User: How can an antibody Fv suit a surface where acidic and basic side chains lie among greasy patches and a proline-rich loop? The target is a DUF4314 domain-containing protein from Clostridium.

Target sequence: MGKSMREQVEQARREFPPGTRIRLIRMVPPEPQPVEPGTMGTVRSVDGGANVWVNWDNGRSGIAVIYGVDEFVKIEEEKE

Starting Fv: VH: QVQLVQSGAEVKKPGASVKVSCKASGYTFTDLLIHWVRQAPGQGLEYMGWILARNGNANYAQKFQGRVTMTRDTSISTVYMEVRRLRSDDTAVYYCATGRIPPAVWGQGTLVTVSS VL: DIVMTQSPSSLSASVGDRVTITCRASQNVDINLHWYQHEPGKAPKLLIYAASNLYGGVTSRFSGSGSGTDFTLTISTLQPEDFATYYCLQGYYFPPTFGGGTKVDIK

Structure prediction before any mutation:
């Protein structure tokens, strides 16, 4: 039994607040202009469809990763 | 490229159920996110919900919760959308579509007519 | 559900005209706003995604702009094949919701 959309959104927002660093593992098609696997980026926001909007390090900004659908990981920040 | 082919038109009576199929090809089926959208005669587009082919998890717009069920059969690369307890206002063309939000690749549509 | 209000609901235009269609969201949808073209008897066609990105294979006569609550679709030089109904779609809130549509008719 999967989580409700509301629960998925709440979890995604807790896990990926704005500023979180991520690495893309895999985007699920179809996507007309996919981001390459391995690209890193910074979370901009999480919307009500559990889309995690990302400012990608390669300059792309028009595409999100989908929580529970796409494969991506949080990058641990180094201690000071 | 990915293609979606839907089952043929249906004529149903009020109170019956309809199950529309959407067969995917040209891509790995279990990587698809499939949306369902309908358009009643003379009306705009109405979003119904989505199903993730990988695991069968689905999310429904509140209006359809309880009456609509989406399923898939990975062995034949097909998703199904079933509407129960049909009413005349369920008469519409039903589309499956795939992609992220927004869906980009659409099936041809399936007319479901509900009349007594 | 959030309400997407399109303006105008219909318009008449001639081939060669510049056409502007607007879409207003009842709440901030950031850039998660998309545009479709829909002809009767055909499946909807994605034109613009994430407010301003032209979908692959779509003619550059179409462009989109806006963020937050106010969005615009522009057809720079209207062609015979552009007479259709246009819908915006927001994907920021579940469920995604379409605008009521803008029918573009020949003048």
């Amino acid at each position: 039994m999967g989580k409700s959309m509301r629960e998925q959104v709440e979890q995604a927002r807790r896990e990926f607040p704005p500023g979180t660093r991520i690495r893309l593992i895999r985007m699920v098609p179809p996507e007309p202009q996919p981001v390459e696997p391995g690209t890193m980026g910074t979370v901009r926001s999480v919307d009500g469809g559990a889309n995690v909007w990302v400012n990608w390090d390669n300059g792309r900004s028009g595409i999100a990763v989908i929580y529970g659908v796409d494969e991506f990981v949080k990058i641990e920040e180094e201690k000071e | 490229q990915v293609q979606l082919v839907q089952s043929g038109a249906e004529v149903k009576k009020p109170g019956a159920s309809v199950k529309v199929s959407c067969k995917a090809s040209g891509y790995t089926f279990t990587d698809l996110l499939i949306h369902w959208v309908r358009q009643a005669p003379g009306q705009g587009l109405e979003y119904m919900g989505w199903i993730l082919a990988r695991n069968g998890n689905a999310n429904y717009a509140q209006k359809f919760q309880g009456r609509v069920t989406m399923t898939r059969d990975t062995s034949i690369s097909t998703v199904y959308m079933e509407v129960r307890r049909l009413r005349s206002d369920d008469t519409a063309v039903y589309y499956c579509a795939t992609g992220r939000i927004p869906p980009a690749v659409w099936g041809q549509g399936t007319l479901v007519t509900v009349s007594s | 559900d959030i309400v997407m209000t399109q303006s105008p609901s219909s318009l008449s235009a001639s081939v060669g005209d510049r056409v502007t269609i607007t879409c207003r969201a009842s709440q901030n949808v950031d850039i998660n706003l998309h545009w479709y073209q829909h002809e009767p008897g055909k499946a909807p066609k994605l034109l613009i995604y994430a407010a301003s990105n032209l979908y692959g294979g779509v003619t550059s006569r179409f462009s989109g702009s806006g963020s937050g609550t106010d969005f615009t679709l522009t057809i720079s030089t209207l062609q015979p094949e552009d007479f259709a109904t246009y819908y915006c779609l927001q994907g920021y809130y579940f469920p995604p919701t379409f605008g009521g549509g803008t029918k573009v008719d020949i003048k």

Advisor: Burying the nonpolar groups is generally favorable, but any charge covered along the way needs a partner to replace its water. The structures here are modelled, and each verdict on binding is a prediction drawn from them, not a measurement.

Numbering is sequential along each chain. Binder residues carry VH or VL, and all others belong to the target. Each mutant is compared with the working design, the best one so far.

User: What does VL D30->R do?

Advisor: It comes out behind in the prediction. The CDR-L1 aspartate forms a salt bridge with target R44, whereas arginine finds no lasting contact. Reversing the charge probably costs a useful pairing.

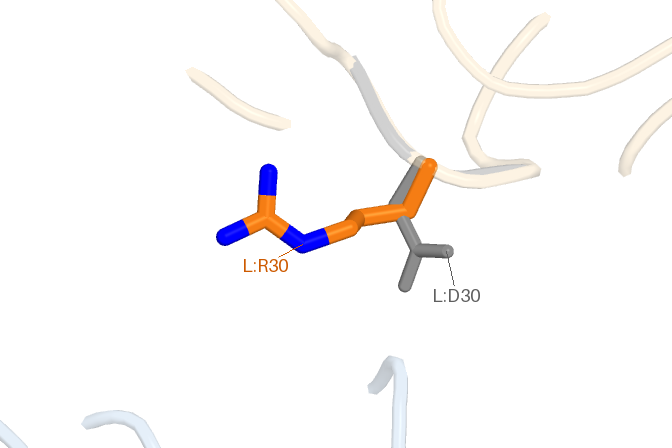
VL D30->R, with the old binder overlaid on the new pose and no target residue near enough to draw; close-ups show old side chains gray, new ones orange and target residues blue. In every panel, a dashed line is a polar contact in that particular model; the description keeps to bonds found in a majority of the models.

User: And VH Y27->W with VH R100->L?

Advisor: This mutant falls far behind, with no reliable pose. In the working design, VH Y27 in CDR-H1 rests on P29. VH R100 in CDR-H3 lies against M27, E31 and I66, hydrogen-bonds to the A64 backbone and pairs with D70. Leucine cannot make those polar bonds, though either substitution could contribute to the loss.

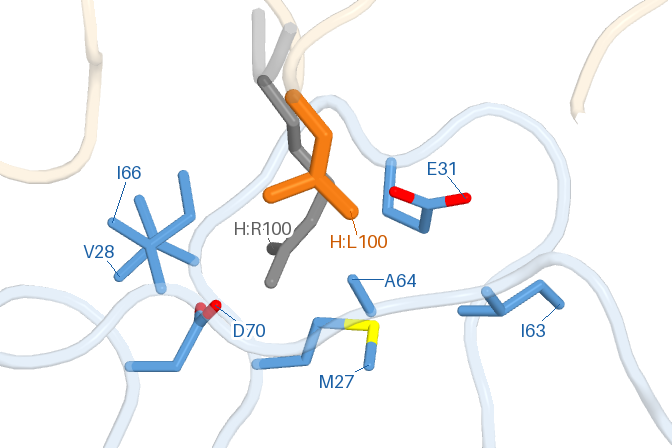
VH R100->L with target M27, E31, A64, I66 and D70.

User: How about VL I31->M?

Advisor: The prediction is about level, so the working design stays. Isoleucine in CDR-L1 leans on W53, while the more flexible methionine has no settled contact. VL Y92 reaches W53 instead, which may compensate.

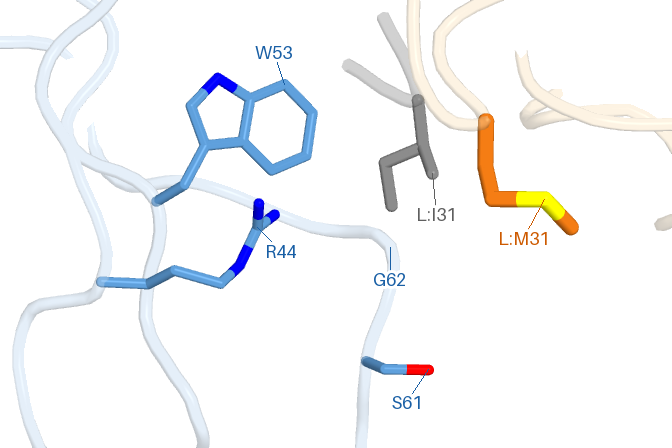
VL I31->M with target R44, W53, S61 and G62.

User: What happens with VL N53->L?

Advisor: It also comes out even and is not kept. This CDR-L2 asparagine only grazes G62, and leucine sits more fully against it. Other contacts slip, including VL A50 on W53, and the added nonpolar surface brings no net gain.

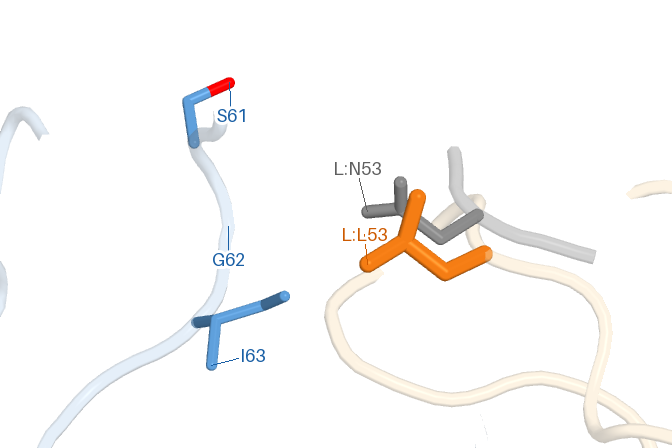
VL N53->L with target S61, G62 and I63.

User: What about VH R100->Y with VL Y92->W?

Advisor: The pair lands far behind in the prediction, and its placement is too uncertain to read new contacts. VL Y92 in CDR-L3 normally rests on D47 and makes backbone hydrogen bonds with G48 and G49. Tyrosine at VH 100 lacks the charge to pair with D70, a plausible cause, but the bulkier tryptophan is not tested separately.

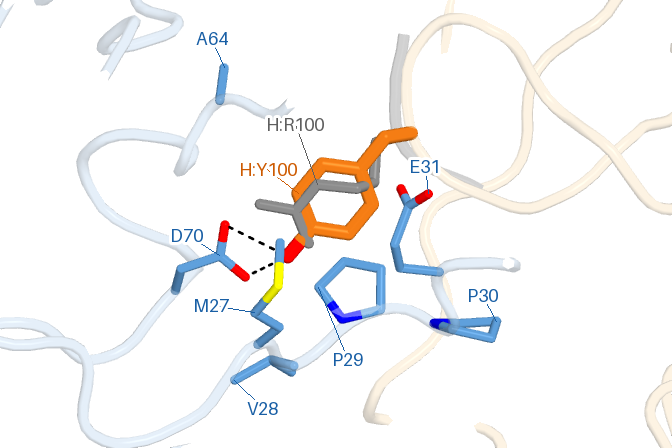
VH R100->Y with target M27, P29, P30, E31, A64 and D70.

User: How does VH R54->I fare?

Advisor: It ties with the working design, which stays. The CDR-H2 arginine hydrogen-bonds to the V69 backbone but sits near the similarly charged R26. Isoleucine makes no consistent contact, so losing a bond and losing a repulsion may cancel.

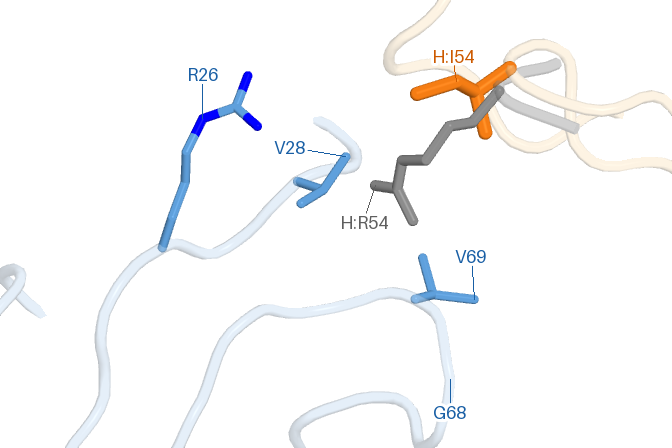
VH R54->I with target R26, V28, G68 and V69.

User: And VL Y92->V?

Advisor: The prediction hardly moves, and tyrosine is retained. Valine still rests on D47 and keeps the hydrogen bonds with G48 and G49. Those bonds come from the main chain, which probably explains why the aromatic ring is dispensable.

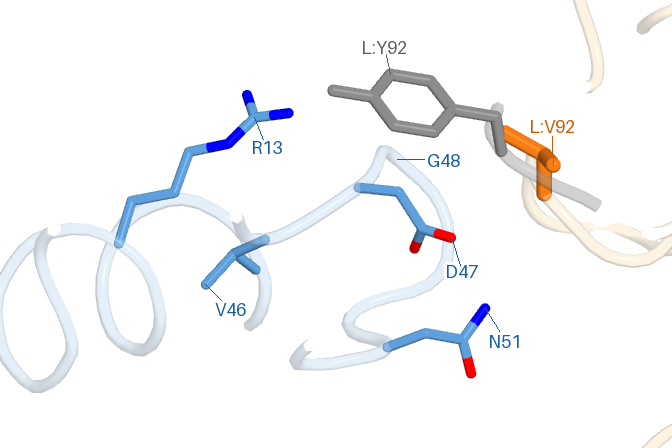
VL Y92->V with target D47, G48 and N51.

User: What of VH D31->K together with VH L52->N?

Advisor: Together they come out behind. Lysine in CDR-H1 touches V28, but puts a positive charge beside R26 where aspartate makes a salt bridge. In CDR-H2, polar asparagine only brushes V69, against which leucine fits well. Both changes look unfavorable, and their shares cannot be separated.

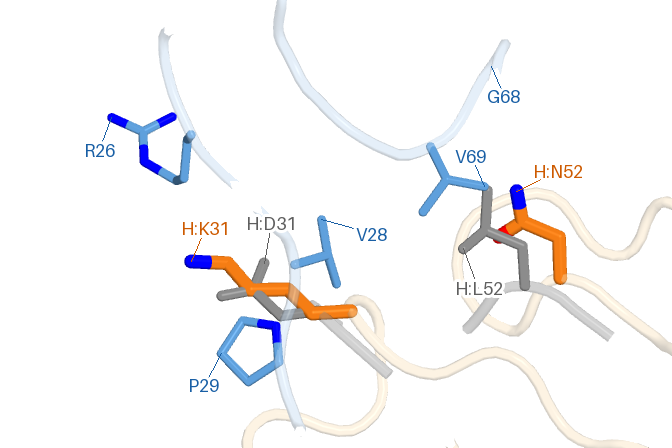
VH D31->K and VH L52->N with target R26, V28, P29 and V69.

User: Suppose VH R100->L is combined with VL N32->F?

Advisor: That mutant trails by a wide margin, with no dependable pose. VL N32 in CDR-L1 hydrogen-bonds to D47 and lies against W53, and phenylalanine cannot supply that bond. Every mutant so far without a clear pose lacks VH R100, which casts suspicion on its loss without isolating it.

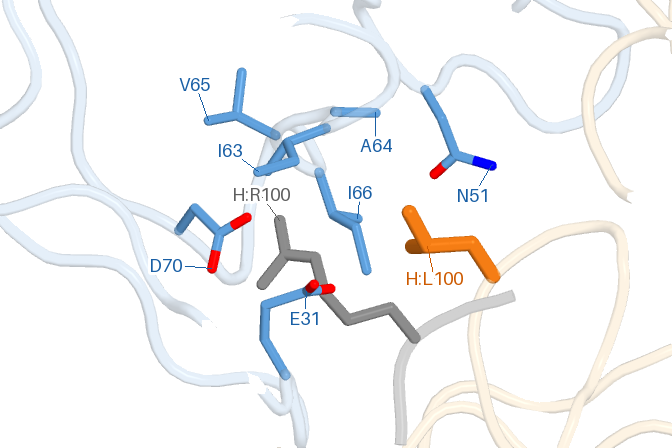
VH R100->L with target E31, A64, I66 and D70.

User: What do VH R54->Y and VL Y93->F give?

Advisor: They come out ahead in the prediction, and this mutant becomes the working design. Tyrosine at VH 54 removes the charge near R26 but has no stable contact, while phenylalanine in CDR-L3 skims G48 just as tyrosine does.

Elsewhere, VH Y27 gains a hydrogen bond to the V28 backbone and shifts from P29 to P30, which VH L32 also reaches. A better fit on the proline-rich loop may explain the gain, but neither substitution can be credited alone.

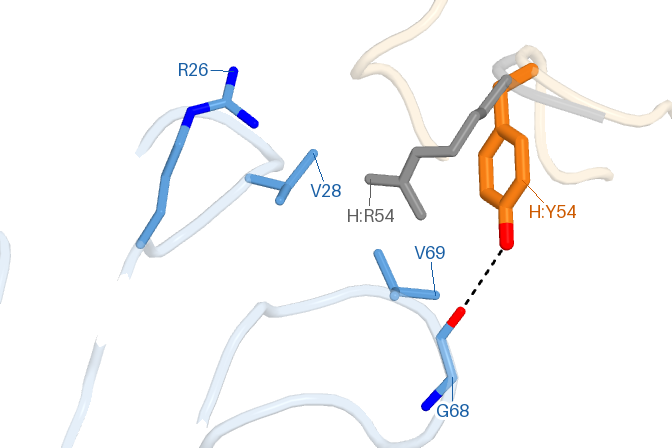
VH R54->Y with target R26, V28, G68 and V69.

User: From there, what does VH G99->V do?

Advisor: It puts the design behind. The CDR-H3 glycine is only lightly in touch with P29, and valine presses against P30. However, VH L32 loses P30 and VH D31 loses its salt bridge with R26. The branched side chain seems to displace better interactions than it creates.

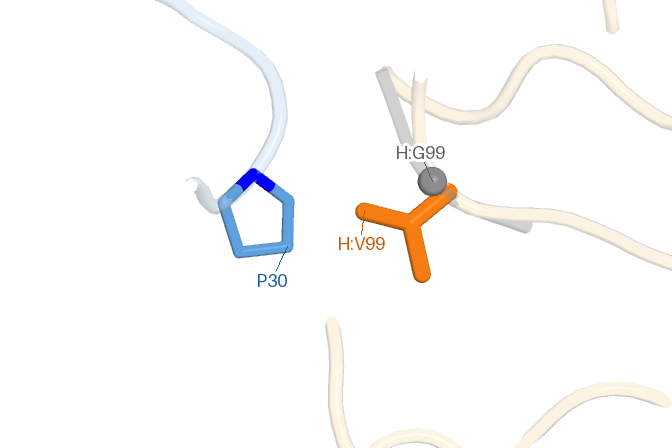
VH G99->V with target P30.

User: And VH D31->W?

Advisor: The prediction leaves it far behind. Tryptophan keeps the contact with V28 but cannot form the salt bridge with R26, and VH Y27 loses its bond to the V28 backbone. Taken with the lysine mutant, this suggests that the position favors a small acidic side chain.

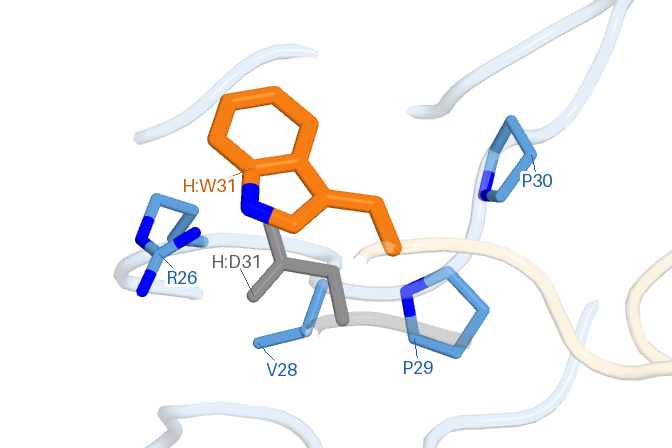
VH D31->W with target R26, V28, P29 and P30.

User: What about VH R100->G?

Advisor: It comes out far behind, and no convincing pose remains. In the current working design, the arginine lies along M27, P29, P30, E31 and I66, bonds to the P29 and A64 backbones, and pairs with D70. Glycine removes the entire side chain, and here no second substitution clouds the result. Together with the leucine and tyrosine mutants, this points to an anchor that uses both its length and its charged tip.

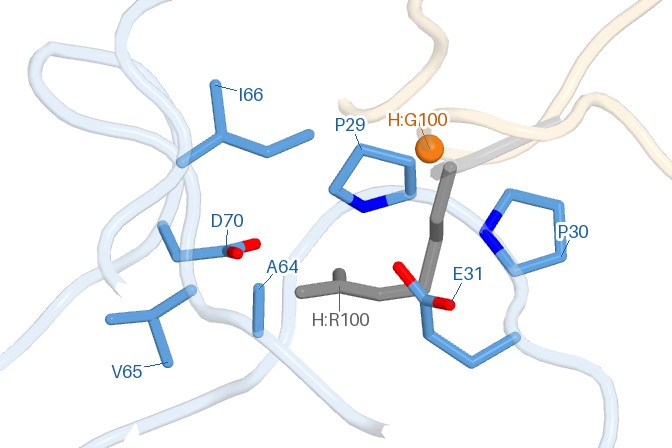
VH R100->G with target P29, P30, E31, A64, I66 and D70.

User: How do VH I101->V and VL N32->S compare?

Advisor: This mutant finishes behind the working design. In CDR-H3, valine keeps N51 and W53 but no longer reaches A64 and I66 as isoleucine does. Serine preserves the hydrogen bond to D47 but loses W53, as does neighboring VL I31. Thinner coverage of this largely nonpolar patch is a likely cause, though either substitution might be responsible.

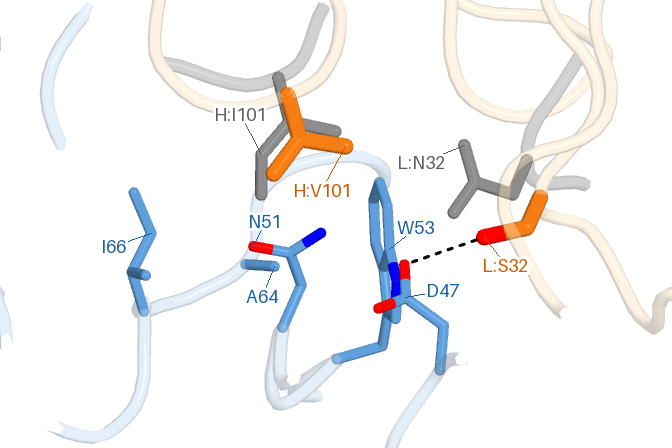
VH I101->V and VL N32->S with target D47, N51, W53, A64 and I66.

User: And VL N32->H with VL Y92->T?

Advisor: The combination drops far behind in the prediction. Histidine stays against W53 and hydrogen-bonds to it instead of D47. Threonine keeps the backbone bond with G48 but gives up the contact with D47. Both positions therefore let go of that aspartate, while VH R100 loses P29 and P30. The wider shift may matter, since the D47 hydrogen bond also disappears in the VL I31->M and VL Y92->V mutants, which come out level.

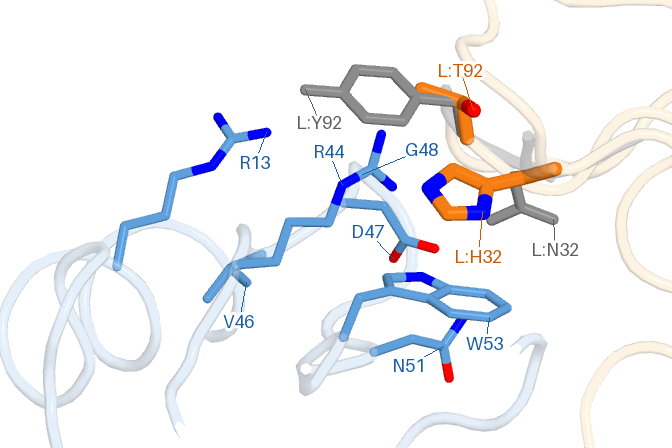
VL N32->H and VL Y92->T with target R44, D47, G48 and W53.

User: What is the effect of VH W50->R?

Advisor: It comes out ahead and is carried forward as the working design. The CDR-H2 tryptophan rests on M5, whereas arginine makes only glancing contact with M5, Q8 and G49. VH N59 gains a hydrogen bond to the K3 backbone. A flexible polar side chain may suit this edge of the site, but the contacts do not fully explain the gain.

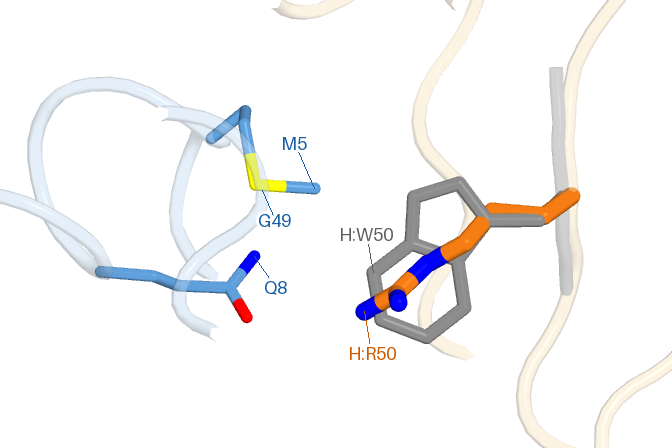
VH W50->R with target M5, Q8 and G49.

User: What about VH Y54->R with VL Y49->V?

Advisor: The prediction puts this pair ahead, making it the working design. VH 54 returns to its original arginine, without a persistent contact before or after. At framework position VL 49, valine trades tyrosine's hydrogen bond to R60 for a snug fit against W53 and G62. VH R50 also settles onto M5 and bonds to the G49 backbone. The compact valine plausibly suits the tryptophan surface, although its effect is not isolated.

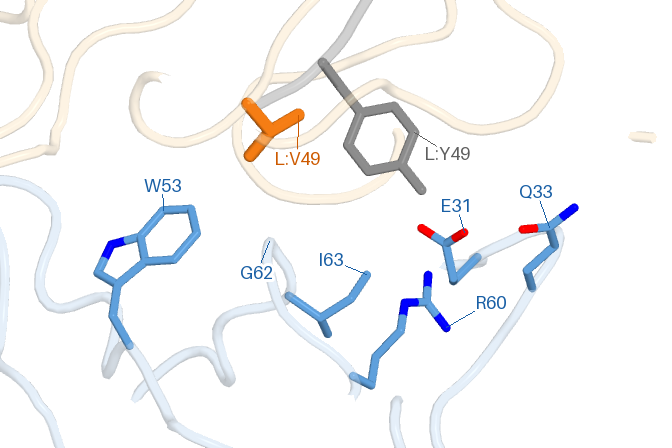
VL Y49->V with target W53, R60 and G62.

User: Which design is best overall?

Advisor: That last mutant, which comes out far ahead of the start in the prediction and has a confidently modelled interface. It carries VH W50->R, VL Y49->V and VL Y93->F.

Final Fv: VH: QVQLVQSGAEVKKPGASVKVSCKASGYTFTDLLIHWVRQAPGQGLEYMGRILARNGNANYAQKFQGRVTMTRDTSISTVYMEVRRLRSDDTAVYYCATGRIPPAVWGQGTLVTVSS VL: DIVMTQSPSSLSASVGDRVTITCRASQNVDINLHWYQHEPGKAPKLLIVAASNLYGGVTSRFSGSGSGTDFTLTISTLQPEDFATYYCLQGYFFPPTFGGGTKVDIK

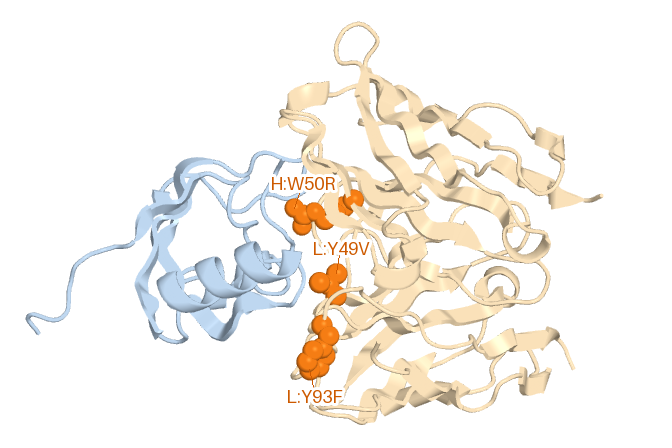
The whole final complex, with the target pale blue, the binder pale orange and side chains that differ from the start as orange spheres.

User: So what does this target want from a binder?

Advisor: The predictions most clearly favor arginine at VH 100, spanning the proline-rich loop and I66 and pairing with D70. They also favor aspartates at VH 31 and VL 30, facing target R26 and R44.

Around these charges, the favored designs cover P30 with VH Y27 and VH L32, and W53 with VH I101 and, in the best design, VL V49. Arginine is preferred to tryptophan at VH 50, near M5. At VL 92, the backbone bond to G48 seems to matter more than the ring, and VH 54 shows no clear preference.

The predictions argue against replacing VH R100, putting positive charges opposite the target's arginines, or adding bulk at VH 31 or VH 99. Keeping VL N32, VH L52 and VH I101 also looks prudent, though that evidence comes only from paired substitutions.